The target is a putative pterin-4-alpha-carbinolamine dehydratase from Azoarcus sp. Its site pairs the exposed edge of a β-sheet with the face of a neighbouring helix.

Target sequence: MLNELSTRKCTPCQGGMPALDRSEAERYLSQAPGWSLADNGSRIERHYSFRDYRSALRFVVDLSQLAEDEGHHPDISFGWGHATVSWQTKKIKGLHENDFIMAAKTDQIAGDGNGSA

Starting minibinder, 63 residues: GLFSSHPHVVNVEIVERGRTLDTRIRSYGSLREIVEDIVPFVERLWRELGAFDLEVRLRFENQ

The two are predicted to dock like this:
Amino acid sequence: MLNELSTRKCTPCQGGMPALDRSEAERYLSQAPGWSLADNGSRIERHYSFRDYRSALRFVVDLSQLAEDEGHHPDISFGWGHATVSWQTKKIKGLHENDFIMAAKTDQIAGDGNGSA
Amino acid sequence: GLFSSHPHVVNVEIVERGRTLDTRIRSYGSLREIVEDIVPFVERLWRELGAFDLEVRLRFENQ
């Protein structure tokens, strides 16, 4: 299921669109295990652990490239052996399908960083 | 080039044990430049201070 979202491309979001409601967001979340709703359902976030500093940094670098390629950017917090990623569509101050597409792609980057070099 | 004109505005925070030291770095031409600029600084802090509880927060503004 995550592979299906992760193969999709982000689409432009216009600022007048309503954000996903909680029921819709929870439906997407069932396809993105490990992600949680935050800030009254206006964003999603996930914590990742890594063995060391370089693994966390590599993840952040790869995620930054993905964000540039898709034109949609996360908020990131990282340190020695960990990173937290948050997705939101800031134009609507809430969640859009793009946020879940990016969450799925983020998970693939984290899995690739664990398994390949 | 000249026609790709919107820099990424990124708020960068350095946080120690829940307290923001608040080093703001603005405007880069690409996200890769942000990471490459931050990496040596963070590595130096960890090496010199031994502070593995330091955290870097990146918050992207609208584009």

Every structure and change in binding described here is computed, not measured.

At the start, the binder's third strand pairs with target I76 and F78 through backbone hydrogen bonds, while its helix lies along the target helix from Y53 to E68. Each step is compared with the baseline, the best design so far. Edited residues are always the binder's, and their contact partners are the target's.

## Step 1: Helix, strand and loops

The edits are L31Y, L54R, V56L and Q63K. L31 rests against target S64 and E68, L54 grazes G79, V56 pairs with F78, and Q63 hydrogen-bonds to H73. Introducing them is predicted to lower binding, so the starting design stays. No reliable complex emerges, and no single edit can be blamed.

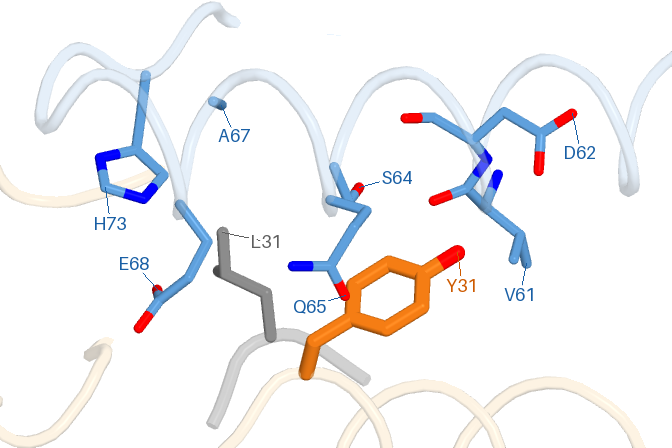
L31Y near target S64, Q65 and E68, with the old side chain gray, the new one orange and target residues blue. Throughout, dashed lines are the polar contacts of just the one model drawn; the description keeps to bonds found in a majority of the models.

## Step 2: Two acidic residues

D22F and E33V replace charged residues that make no lasting target contact. The binder carrying them outperforms the baseline in predicted binding, and both are kept. Neither new side chain engages the target, though binder W46 now reaches target L57. The benefit is probably indirect, perhaps through the binder's own fold.

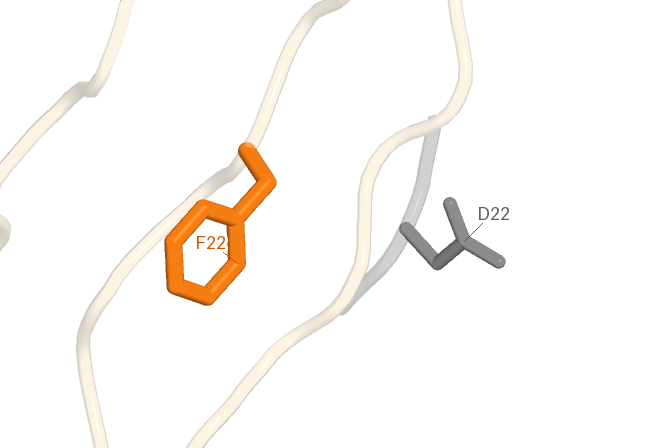
D22F, with the old binder superimposed on the new pose and no target residue close enough to draw.

## Step 3: Positions 52 and 58

F52I changes the ring lying against target W80. L58G removes a side chain that touches I76 and F78. This variant is predicted to bind far less tightly, has no dependable pose, and is dropped. Glycine may both leave a cavity and loosen the paired strand, although F52I could contribute.

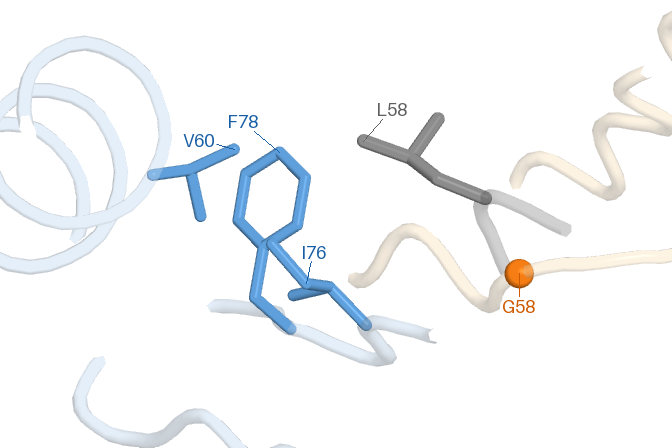
L58G beside target V60, I76 and F78.

## Step 4: Strand and terminus

L58R alters the same leucine, and Q63W replaces a residue touching target H73 and K90. Together they are expected to reduce binding sharply, and neither is kept. The model cannot place the binder with confidence. Burying a charge beside I76 and F78 is one plausible cost.

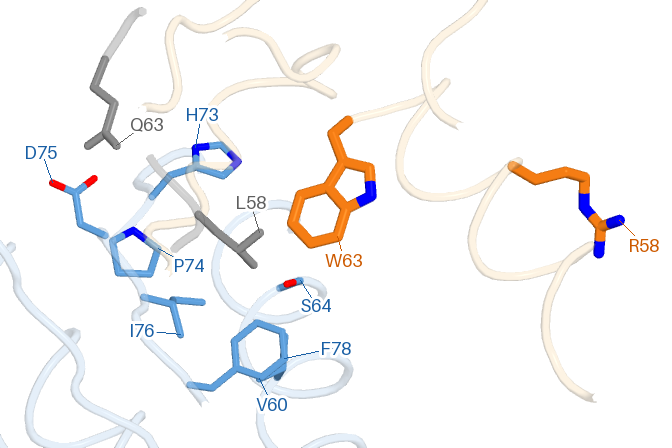
Q63W and L58R superimposed on the earlier pose, near target H73, I76 and F78.

## Step 5: Redistributing charge

The edits are L31R, E55K, R57G and R59Q. L31 meets the target helix, E55 hydrogen-bonds to H82, R57 touches S77, and R59 brushes D75 and K90. This binder falls far short of the baseline in predicted binding and is set aside. Its placement is uncertain; lost helix packing and a more flexible strand may both matter.

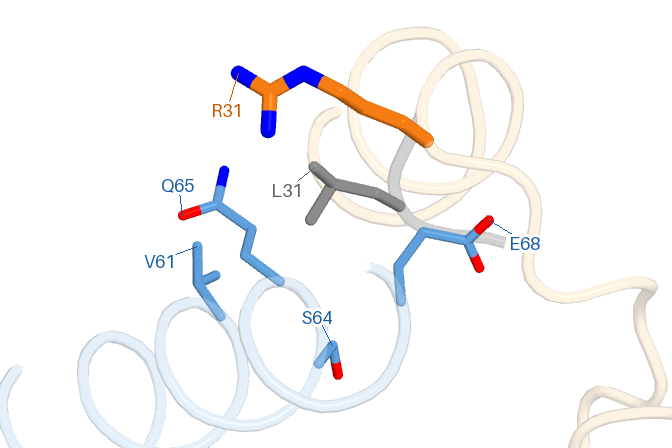
L31R among target V61, S64, Q65 and E68.

## Step 6: Nonpolar strand residues

E55L and R57I replace the charged partners of target H82 and S77. The variant is modelled as binding much more weakly, with no trustworthy pose, and is discarded. This face of the strand seems to prefer polar side chains, though the two positions are not tested separately.

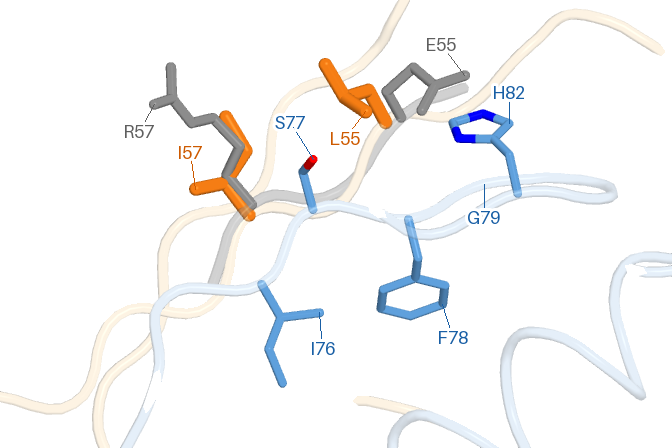
E55L and R57I near target S77, F78 and H82.

## Step 7: Positions 34 and 58

I34L changes a residue that skims target V60 and S64, while L58R again replaces the leucine against I76 and F78. Introducing the pair greatly lowers predicted binding, so the baseline stands. No convincing complex forms in the model. L58R, shared with step 4, is the likelier cause.

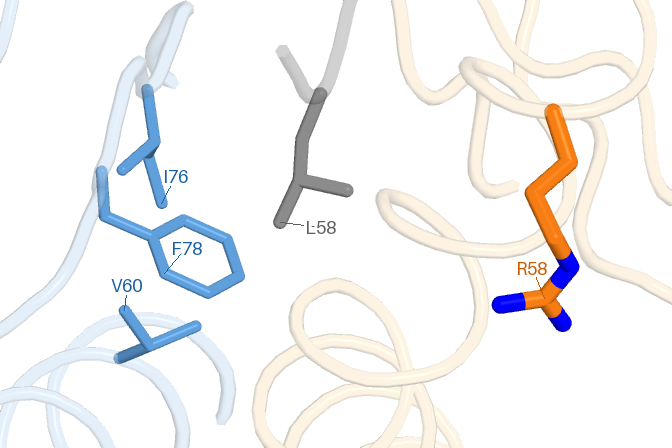
L58R superimposed on the earlier pose, beside target V60, I76 and F78.

## Step 8: Around the tryptophan

W46M comes with L54R, E55Q and R59L. W46 spans target Y53, L57, F78, G79 and W80; E55 bonds to H82; L54 and R59 touch only lightly. The resulting binder is predicted to underperform by a wide margin and is not kept. Its pose is unresolved, but methionine probably cannot cover the surface that the broad indole ring does.

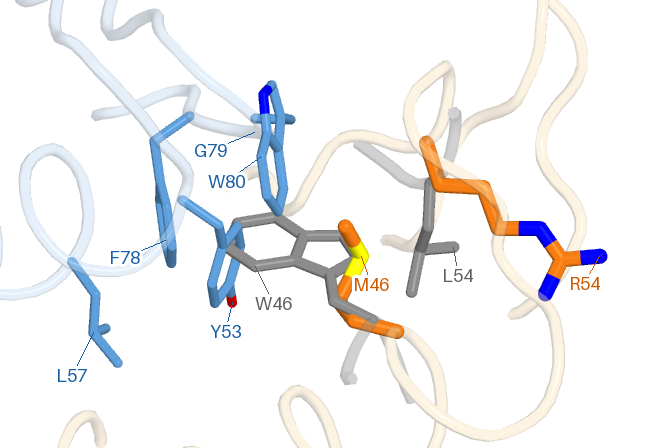
W46M and L54R near target Y53, L57, F78 and W80.

## Step 9: Polar substitutions

The edits are I34N, E55Q, R57E and F60Y. I34 skims the target helix, E55 and R57 meet H82 and S77, and F60 lies against H73 and P74. This variant has far weaker computed binding and no reliable placement, so it is dropped. Repulsion between binder E57 and target D75 is one possible explanation.

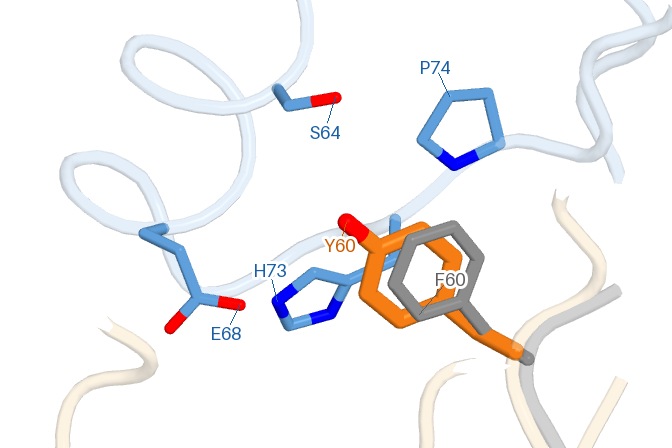
F60Y near target S64, E68, H73 and P74.

## Step 10: Helix and loop

E43K reverses a charge resting against target Y53 and L57. L54F enlarges a residue that grazes F78, G79 and W80. Introducing both is predicted to lower binding, and the baseline stays. K43 makes no lasting contact, F54 remains peripheral, and binder W46 loses L57 and G79. Lysine may also be unwelcome near positively charged target R54.

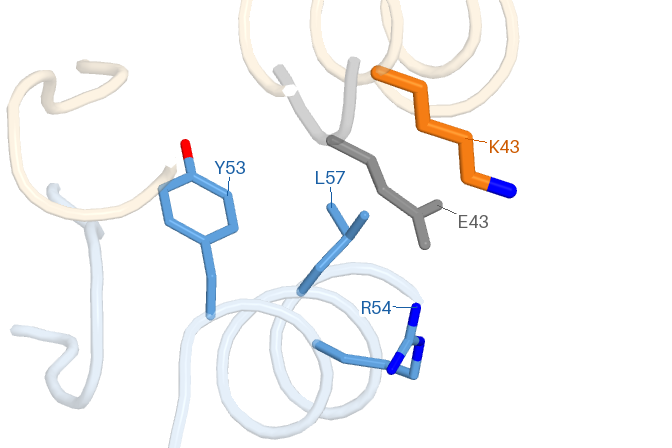
E43K beside target Y53, R54 and L57.

## Step 11: Positions 55 and 58

E55V removes the hydrogen-bond partner of target H82, and L58W enlarges the residue against I76 and F78. The binder carrying them trails the baseline heavily in predicted binding and is discarded. With no credible pose, we can only infer that tryptophan may crowd the space or that the polar residue is missed.

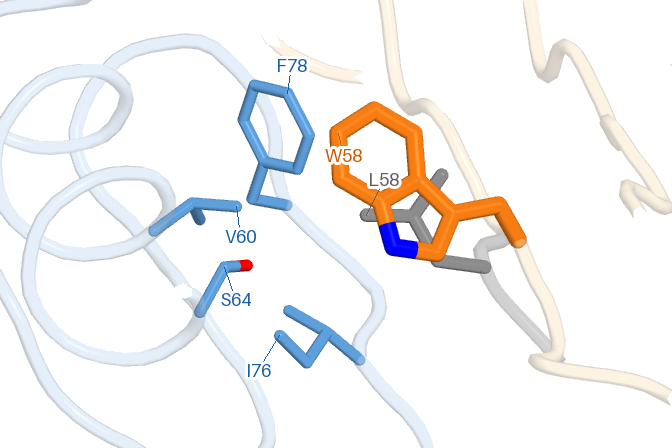
L58W among target V60, S64, I76 and F78.

## Step 12: Helix and chain end

The edits are V42I, R47Q, F60Y and Q63E. V42 brushes target F78, R47 bonds to Y53 near R54, and F60 and Q63 both touch H73. The variant is predicted to bind about as tightly as the baseline, which is retained. Y60 gains a hydrogen bond to H73, while Q47 and E63 disengage. Those lost contacts may be dispensable, or offset by the new bond and reduced repulsion from target R54.

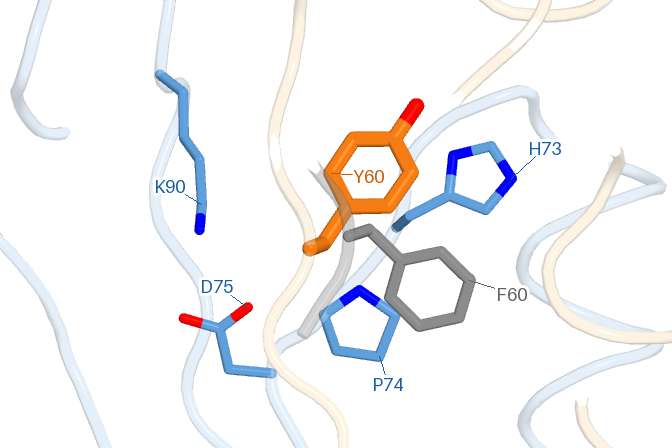
F60Y beside target H73, P74, D75 and K90.

## Step 13: Away from the interface

V9T, I14M and N62Q alter residues with no persistent target contact. Introducing them raises predicted binding greatly, and all three join the baseline. They still do not engage the target, but binder S30 and L31 gain contacts with target E68, and R32 with V61. Other contacts disappear, so the interface does not clearly explain so large a gain.

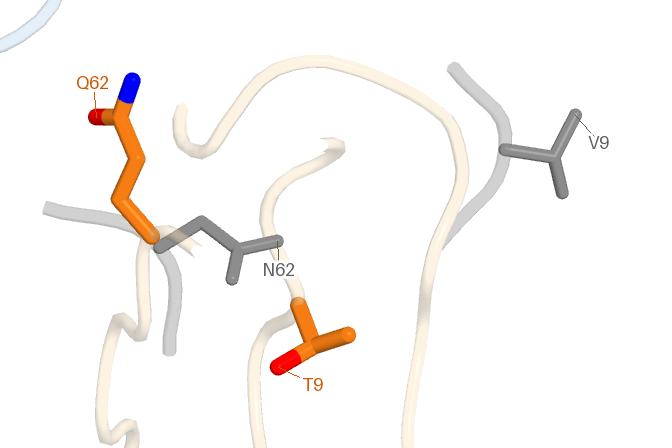
N62Q and V9T, with no target residue close enough to draw.

## Step 14: Three phenylalanines

The edits are F3V, F22R and F52P. Only F52 steadily touches the target, at W80. This binder is computed to bind far more weakly than the baseline and is dropped. P52 still meets W80, and the interface changes too little to explain the loss. The other rings may support the binder's fold.

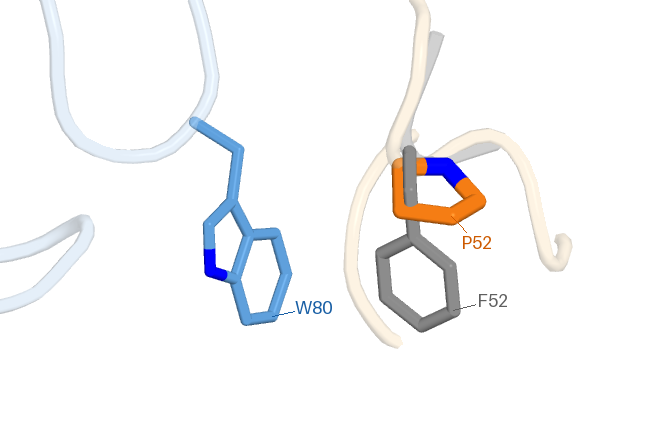
F52P beside target W80.

## Step 15: Position 52 in new company

F52P returns with V15T, G29R and P40R. Again only F52, against target W80, has a steady contact. This variant is predicted to bind more tightly and becomes the baseline. P52 keeps the W80 contact, and binder H8 gains a hydrogen bond to target E68. Removing proline 40 may steady the helix. Since P52 is tolerated here, step 14's loss more likely involves F3V or F22R.

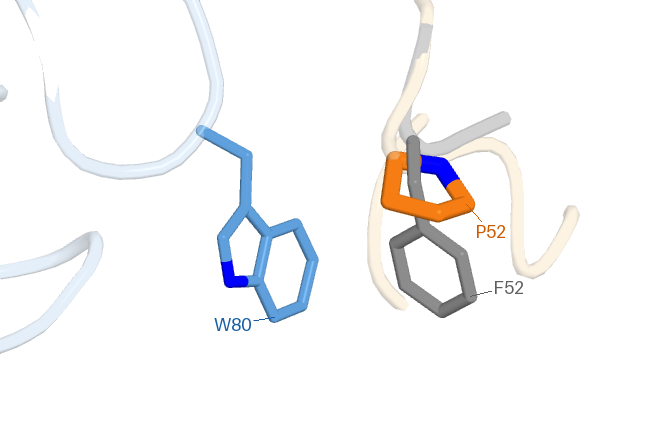
F52P against target W80 in this variant.

## Step 16: Positions 39 and 57

V39I enlarges a residue touching target L57 and V61, and R57H replaces an arginine now salt-bridged to D75. Introducing them is expected to lower binding steeply, and neither is kept. I39 contacts L57, V60 and F78, while H57 bonds to S77 instead of D75. The lost salt bridge or a displaced helix could be responsible.

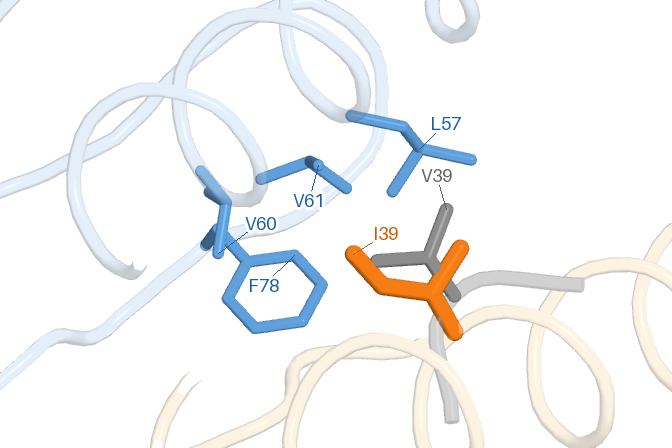
V39I among target L57, V60, V61 and F78.

## What the target asks of a binder

The best design comes from step 15 and is predicted to bind far better than the start. It carries V9T, I14M, V15T, D22F, G29R, E33V, P40R, F52P and N62Q.

Final sequence: GLFSSHPHTVNVEMTERGRTLFTRIRSYRSLRVIVEDIVRFVERLWRELGAPDLEVRLRFEQQ

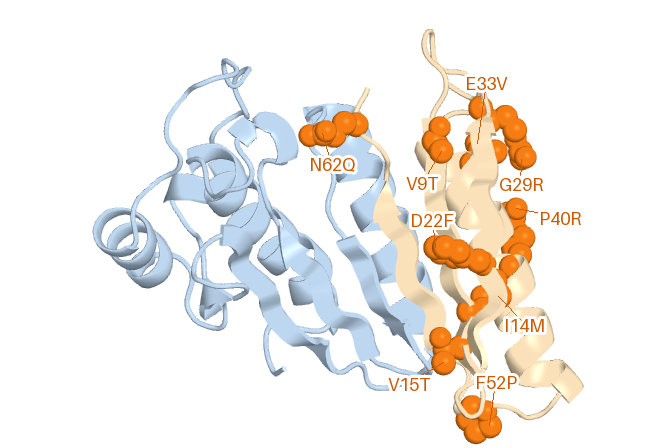
The final complex, with the target pale blue, the binder pale orange and side chains that differ from the start as orange spheres.

The predictions favor a strand paired with the target's sheet edge, binder V56 opposite F78 and L58 opposite I76. Position 58 appears to need a medium-sized hydrophobic side chain. The alternate positions suit polar residues, with binder E55 meeting target H82 and R57 meeting D75. An aromatic ring at 60 covers target H73, and either phenylalanine or proline at 52 can meet W80.

On the binder's helix, they favor aliphatic L31, V35 and V39 against the target helix, and a broad W46 reaching from target Y53 to W80. Complementary charges flank this patch: binder R32 with target D62, and E43 with R54.

The models argue against glycine, arginine or tryptophan at 58, nonpolar residues at both 55 and 57, a smaller residue at 46, and a positive charge at 43, although none was tested alone. Overall, they favor preserving this interface while refining the scaffold behind it, where nearly all the retained edits lie.